# An antibody Fv against an Auriculariales acylphosphatase

The target was an acylphosphatase from Auriculariales, possibly a single domain of the protein. The site spanned two helices, two neighbouring loops and the adjoining strands. All structures and outcomes here were predicted, and none rested on a binding measurement.

Target sequence: MSQRISFIVTGKVQGVGFRMFTKSRANELGLTGFVENAAHGGVEGEAQGPSDKIQTLIDALQQGPRGSRVDKLEQNDRDLHEGERSFVVRH

Starting Fv: VH: QVQLQQSGAELMKPGASVKISCKSTGYTSKFPILEWIKQRPGHGLEWIGEIVIRYGFINYNEKFKGKATFTADTSSNTAYMQLSSLTFEDSAVYYCARWVNIPGEPQKVYWGQGTSVTVSS VL: DIVMTQSPSSLSASLGGRVTITCKASQDLEDGLGWYQHRPGKGPRLLIHYADELQPGIPSRFSGGGSGRDYSFNISNLEPEDIATYYCLQMDFHMTFGGGTKLEIK

A model of the two together, with the target as the first chain:
Amino acid sequence: MSQRISFIVTGKVQGVGFRMFTKSRANELGLTGFVENAAHGGVEGEAQGPSDKIQTLIDALQQGPRGSRVDKLEQNDRDLHEGERSFVVRH
Amino acid sequence: QVQLQQSGAELMKPGASVKISCKSTGYTSKFPILEWIKQRPGHGLEWIGEIVIRYGFINYNEKFKGKATFTADTSSNTAYMQLSSLTFEDSAVYYCARWVNIPGEPQKVYWGQGTSVTVSS
Amino acid sequence: DIVMTQSPSSLSASLGGRVTITCKASQDLEDGLGWYQHRPGKGPRLLIHYADELQPGIPSRFSGGGSGRDYSFNISNLEPEDIATYYCLQMDFHMTFGGGTKLEIK
């Protein structure tokens, strides 16, 4: 069953490779979507794919890459996107 | 409290391979990320790469691709690094390190005691 | 990869003195820079993370600053235990260390 979610990660999460960490994990899980730095110092994005793989990504984001401190992760359901083929970092 | 125990010193000949272990005890996250770092006298510290033990997700420093190979045993929470085709330039102290993130606290990093690898004829 | 230029490569200073080490990155680090201490016979120890956040248990005579691409590290009231090599460190996906600064105390 495919699912799409948005996520917002807050804490000390910029400057620690969070976007590439997210892309790497999403690619290994076969997920599509995007990740970007948020204007207020967080990291945000969307991910789409099997619900169990989405949950695995969320668990990884809650831990974060080395050097990060994740204070909060918020997620919301989103409508599926057809034809999305990759997970990208947006700048 | 996290503790990292590395395998003992190795005396090796050029051309051989060596496998170093790093066992983690104490608090363990779902995605324990373990770093490998090389310390060669006169050359400072070099990051070799990292592995997420549970899933085997690996991120190598490009300089060490083909030289280092990471594996892990999730059941024993042990990471391994194999160094292949040893040369005198591989003589160094090799450290494993783990970053621990506890929500609301400053992140901490724990180090193994180091493993000395000596390559000589 | 991000290039970290650390200076000076070595320092000699007196007990009770003060030293400054600098680190320049090839791109904006977004404050994701740390400072490591490596004492002879000991494993490396993280002193400062996020440019200026002192790690738990580290004396306040250690401090960091800077932003963007230019960062500094200071030790005041030098003690004999501060004899070590100090490294700046960035963590943007691939970790990169500066070349190190060897501190000696006269």
């Amino acid at each position: 069953m495919s699912q799409r979610i948005s996520f917002i990660v807050t804490g000390k999460v910029q400057g620690v490779g969070f976007r590439m960490f997210t892309k790497s994990r999403a690619n290994e899980l076969g997920l599509t979507g995007f990740v970007e730095n948020a204007a207020h110092g967080g990291v945000e994005g969307e991910a789409q794919g099997p619900s169990d793989k989405i949950q695995t990504l969320i668990d990884a984001l809650q831990q974060g890459p080395r050097g990060s401190r994740v204070d909060k992760l918020e997620q919301n359901d989103r409508d599926l996107h057809e034809g999305e083929r990759s997970f990208v970092v947006r700048h | 409290q996290v503790q990292l125990q590395q395998s003992g010193a190795e005396l090796m000949k050029p051309g051989a391979s060596v496998k170093i272990s790093c066992k983690s005890t104490g608090y363990t996250s779902k995605f324990p990320i373990l770093e490998w770092i090389k310390q060669r006298p006169g050359h400072g510290l070099e990051w070799i790469g990292e592995i997420v033990i549970r899933y085997g997700f690996i991120n190598y420093n490009e300089k060490f691709k083909g030289k280092a190979t990471f594996t892990a045993d999730t059941s024993s929470n042990t990471a391994y690094m194999q160094l292949s085709s040893l040369t005198f330039e591989d003589s160094a102290v090799y450290y494993c390190a783990r970053w621990v993130n506890i929500p609301g606290e400053p992140q901490k990093v724990y180090w193994g005691q180091g493993t000395s690898v000596t390559v000589s004829s | 990869d991000i290039v970290m230029t650390q200076s000076p490569s070595s320092l000699s200073a007196s007990l009770g003195g003060r030293v400054t080490i600098t680190c320049k990155a090839s791109q904006d680090l977004e404050d994701g820079l740390g400072w490591y201490q490596h004492r002879p016979g000991k494993g490396p120890r993280l002193l400062i993370h996020y440019a200026d956040e002192l790690q738990p248990g580290i004396p306040s005579r250690f401090s960091g600053g800077g932003s963007g691409r230019d960062y500094s590290f200071n030790i005041s009231n030098l003690e004999p235990e501060d004899i070590a090599t100090y490294y700046c460190l960035q963590m943007d996906f691939h970790m990169t260390f500066g070349g190190g600064t060897k501190l000696e105390i006269k």

Numbering runs sequentially along each chain, with no antibody scheme. Each step was made from, and compared with, the best design so far.

## The rim of the interface

Step 1 combined F to Y at heavy position 57 with F to L at light position 93, and predicted binding was worse. Heavy Y57 lay against target R25 and E28, as F57 had. Light L93 still touched target M20 but lost S24, and light M91 lost its backbone hydrogen bond to target R66. The smaller leucine may have covered the helix less well, though neither substitution was tested alone.

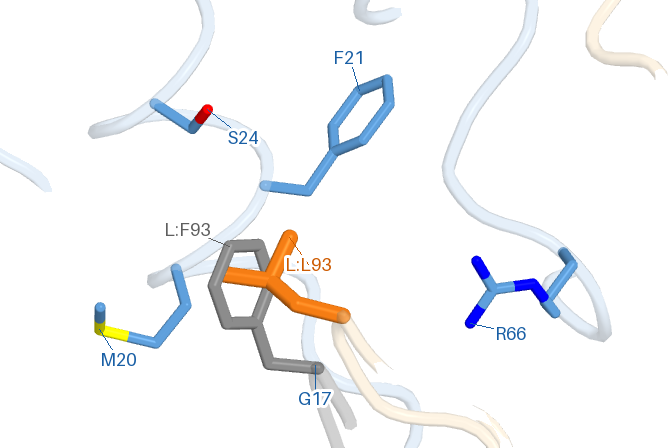
F to L at light position 93 near target M20, S24 and R66, with the old side chain gray, the new one orange and target residues blue. These views use one predicted model apiece and draw its polar contacts as dashes; some don't hold up in repeat predictions, and the text doesn't count them.

Step 2, E to H at light position 30 with H to E at light position 94, was probably a wash in the prediction. Position 30 gave up its salt bridge to target R19 and its hydrogen bonds to G15 and N37, while E94 made no lasting contact. Light D92 took over the links to R19 and G15, which may have compensated.

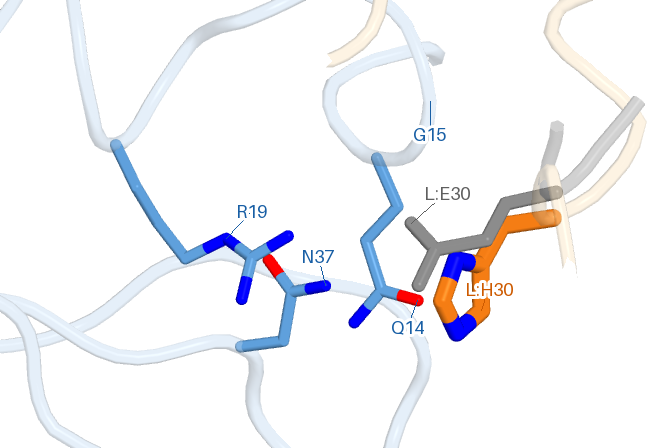
E to H at light position 30, with target Q14, G15, R19 and N37.

With E to T at heavy position 105 in step 3, the modelled binder appeared to match the best design so far. Both side chains only grazed target R69, so the acid apparently contributed little.

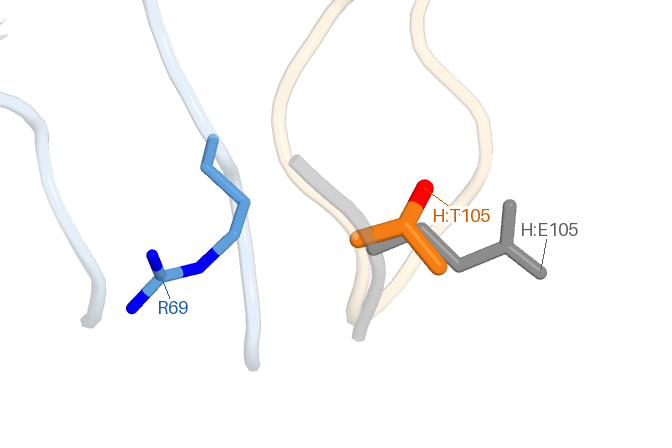
E to T at heavy position 105, with target R69.

For step 4, K to D at heavy position 30, the computed change in binding was negligible. The lysine had packed against target D59 and formed a salt bridge with it, whereas the aspartate held no contact. The ion pair seemed dispensable, perhaps because water competes for such charges. None of these first variants was kept.

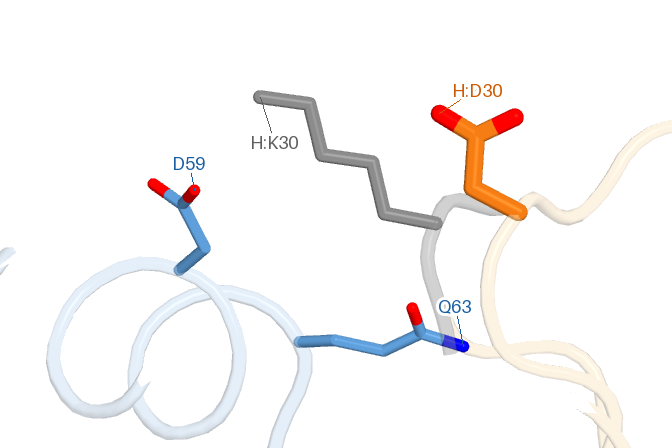
K to D at heavy position 30, with target D59 and Q63.

## Along the target's Q63 to R69 stretch

With D to G at light position 92 in step 5, the binder was predicted to outperform the best design so far. The aspartate had hydrogen-bonded to the backbone of target G17, whereas the glycine bonded to R66 through its own backbone. Heavy N101 also gained a bond to the target P65 backbone, and heavy Q107 reached R69. Glycine permits backbone angles that other residues resist, which may have helped the loop settle around R66. The substitution was carried forward.

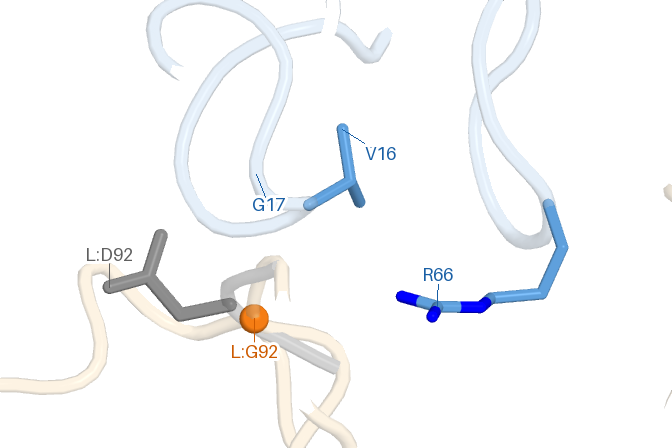
D to G at light position 92, with target V16, G17 and R66.

Step 6, Q to N at heavy position 107, gave a variant that might well bind as tightly as the best design so far, according to the prediction. The shorter amide still lay on target G67 and bonded to the S68 backbone, but lost the bond to G67 and the packing on S68 and R69. Glutamine's extra reach seemed unnecessary.

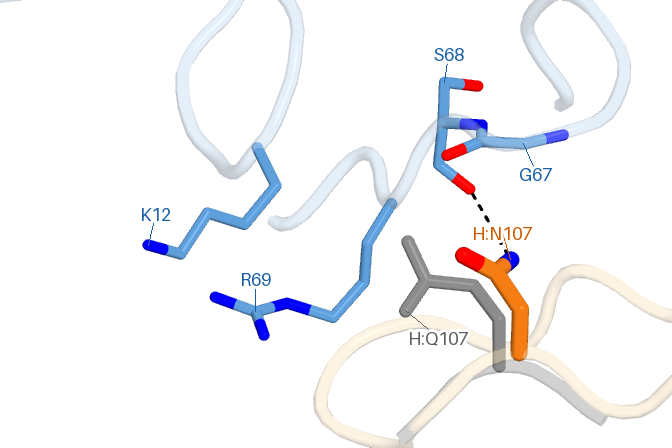
Q to N at heavy position 107, with target G67, S68 and R69.

Step 7 made N to Y at heavy position 101, and predicted binding stayed about the same. Hydrogen bonds to the target backbone at P65 and S68 gave way to one at Q62 and to packing on Q63, plausibly an even trade.

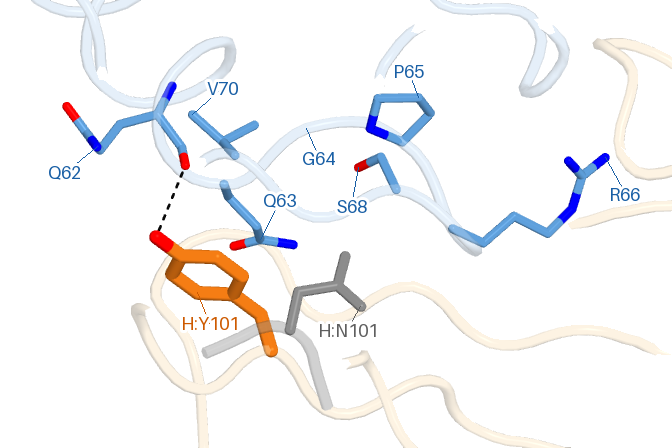
N to Y at heavy position 101, with target Q62, Q63, P65 and S68.

Step 8, I to Q at heavy position 102, probably made no difference to modelled binding. Hydrophobic and polar side chains alike only brushed target R69.

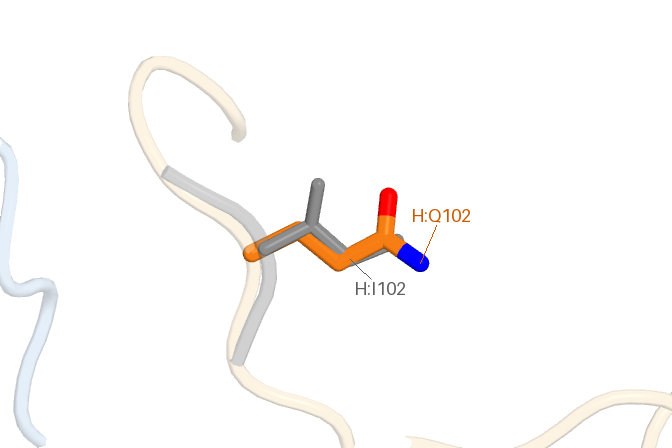
I to Q at heavy position 102, with no target residue near enough to draw.

With S to L at heavy position 29 in step 9, the binder appeared to equal the best design so far in computed affinity. Like the serine, the leucine scarcely reached target Q63, so its added bulk found little to cover. Steps 6 to 9 were not carried forward.

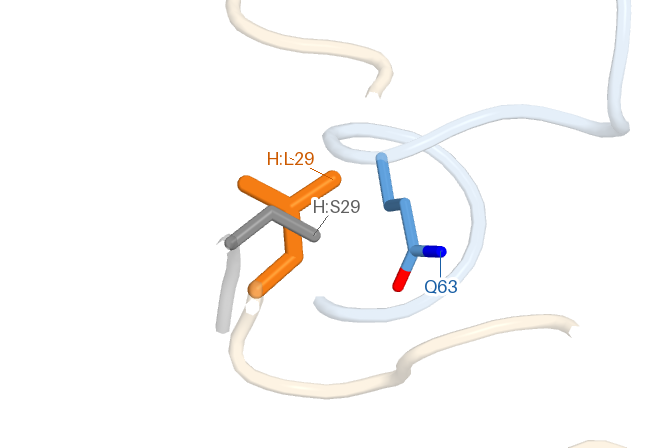
S to L at heavy position 29, with target Q63.

For step 10, Q to P at heavy position 107, the predicted change was an increase in binding, and the proline was kept. It retained packing on target G67 but dropped glutamine's hydrogen bonds and its packing on S68 and R69, so the contacts did not explain the gain. Since asparagine had been neutral, shortening alone seemed insufficient. Proline may instead have stiffened CDR-H3 in a suitable shape.

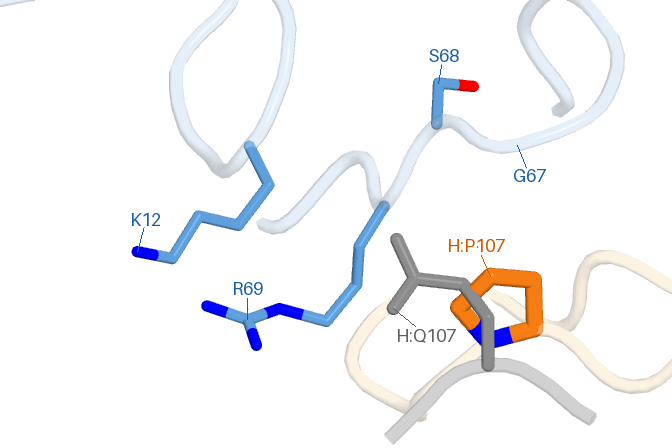
Q to P at heavy position 107, with target G67, S68 and R69.

With M to L at light position 91 in step 11, the binder was predicted to match the best design so far. Leucine kept the hydrophobic contact with target V16 but lost methionine's packing and backbone bond with R66, at no evident cost. Methionine stayed.

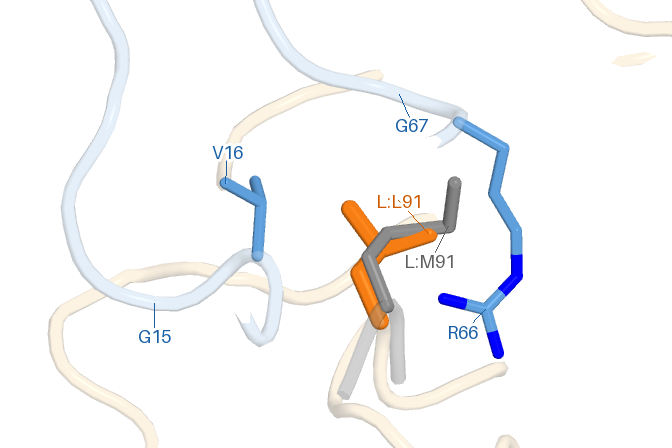
M to L at light position 91, with target V16 and R66.

## The light chain at target K12 and V16

Step 12, Y to D at light position 50, gave a variant expected to bind roughly as tightly as the best design so far, and it was not kept. Tyrosine had covered target K12 and V16, while aspartate left V16 and formed a salt bridge with K12. Heavy F31 gained target R25 and heavy I33 gained F21 and Q63, but contacts with P65, G67 and N37 were lost elsewhere. The ring appeared replaceable.

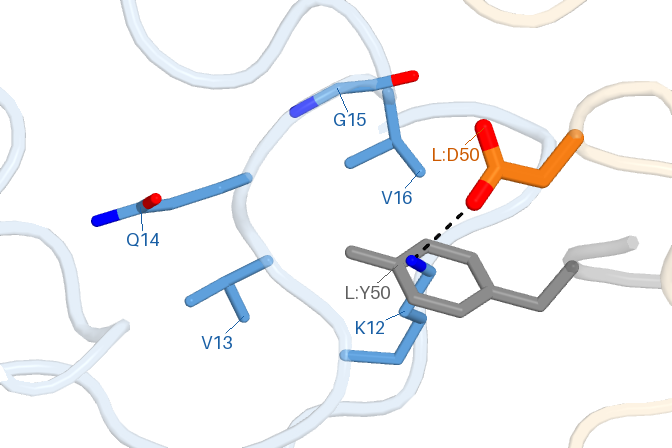
Y to D at light position 50, with target K12 and V16.

Step 13 paired G to N at light position 32 with Y to S at light position 50. Predicted binding was better, and both were carried forward. Where glycine had only skimmed target G15, N32 packed on V16 and hydrogen-bonded to its backbone, while S50 largely withdrew from K12 and V16. The binder shifted on the target, and heavy F31 and I33 gained the same contacts as in step 12, so those alone were an unlikely explanation. Removing the ring may have let asparagine engage V16, but the pair's effects could not be separated.

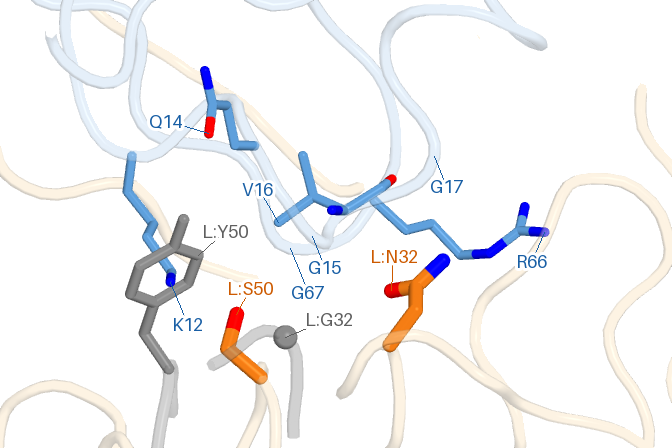
G to N at light position 32 and Y to S at light position 50, with target K12, G15 and V16.

## The helical face and the R66 loop

Step 14, I to F at heavy position 33, probably caused a large loss of binding in the model and was discarded. Isoleucine had fitted against target F21 and Q63, but phenylalanine kept only Q63. Heavy W99, N101 and P107 also lost contacts with target S68, V70 and R69, respectively. The ring was likely too bulky for this spot and displaced CDR-H3.

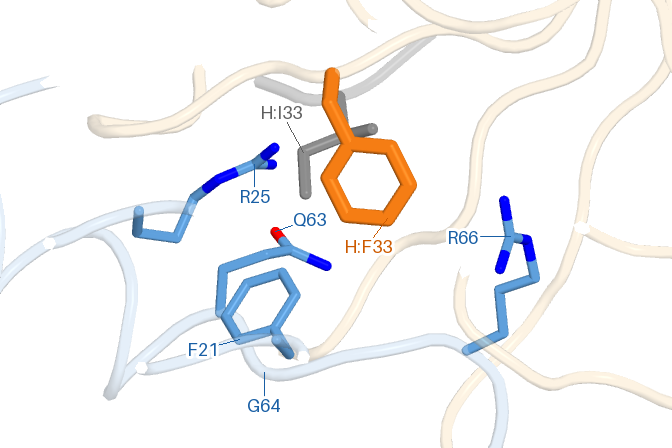
I to F at heavy position 33, with target F21 and Q63.

With E to K at heavy position 105 and M to L at light position 91 in step 15, the modelled binder appeared level with the best design so far, which was retained. Position 105 stayed clear of the target with either charge. L91 kept the packing on target R66 and added a backbone bond to it and packing on G67. Both positions again seemed tolerant.

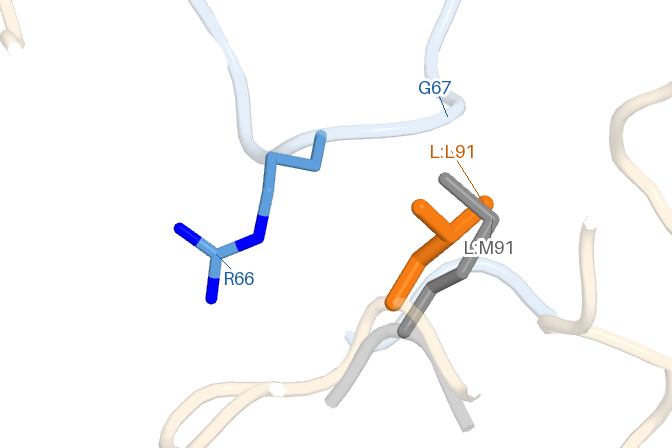
M to L at light position 91, with target R66 and G67.

For step 16, Y to E at heavy position 55 with H to Q at light position 94, the predicted change was a large decrease in binding, and the pair was dropped. Tyrosine had rested on target T56, whereas glutamate formed a salt bridge with R25. The binder moved, and heavy F31 lost its packing on R25 and A60. Light position 94 hardly touched target R66 before or after, making heavy position 55 the likelier, though unproven, cause.

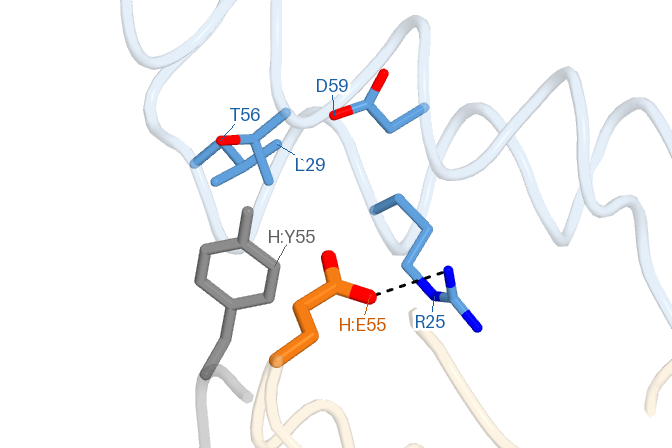
Y to E at heavy position 55, with target R25 and T56.

## The resulting interface

The best design overall came from step 13 and carried heavy P107 with light N32, S50 and G92. It was predicted to bind far better than the start, with a confidently modelled interface.

Final Fv: VH: QVQLQQSGAELMKPGASVKISCKSTGYTSKFPILEWIKQRPGHGLEWIGEIVIRYGFINYNEKFKGKATFTADTSSNTAYMQLSSLTFEDSAVYYCARWVNIPGEPPKVYWGQGTSVTVSS VL: DIVMTQSPSSLSASLGGRVTITCKASQDLEDNLGWYQHRPGKGPRLLIHSADELQPGIPSRFSGGGSGRDYSFNISNLEPEDIATYYCLQMGFHMTFGGGTKLEIK

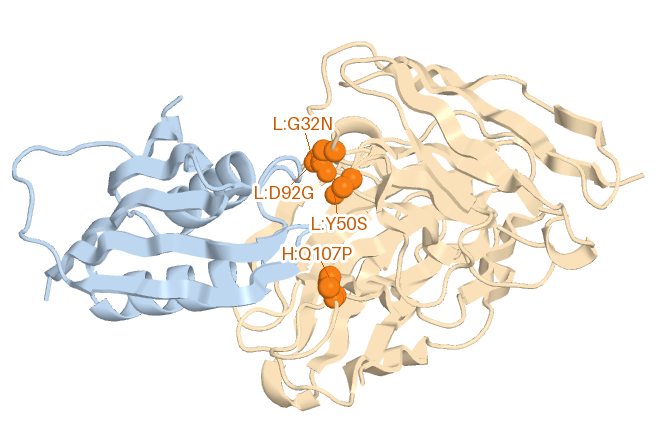
The whole final complex, with the target pale blue, the binder pale orange and side chains that differ from the start as orange spheres.

The predictions favored enclosing target R66 with acids at heavy E35 and E50, packing from heavy W99 and light M91 and M95, and backbone bonds from light G92 and F93. The acids, W99 and M95 were never varied, so their importance was inferred from contacts. Along the same stretch, proline was preferred at heavy position 107, while heavy N101 bonded to the target backbone at Q63, S68 and V70.

On the helices, the predictions favored compact isoleucine at heavy position 33, flanked by aromatic rings at heavy positions 31, 55 and 57 and light position 93. Near target V16, they favored an amide at light position 32 together with serine at light position 50. Heavy positions 29, 30, 102 and 105 tolerated the substitutions tried.

The clearest thing to avoid was phenylalanine at heavy position 33. Replacing the ring at heavy position 55 or light position 93 also looked risky, though each was tested only in a pair. New salt bridges were no reliable route to better predicted binding, and the gains seemed to come from loop shape and close fit.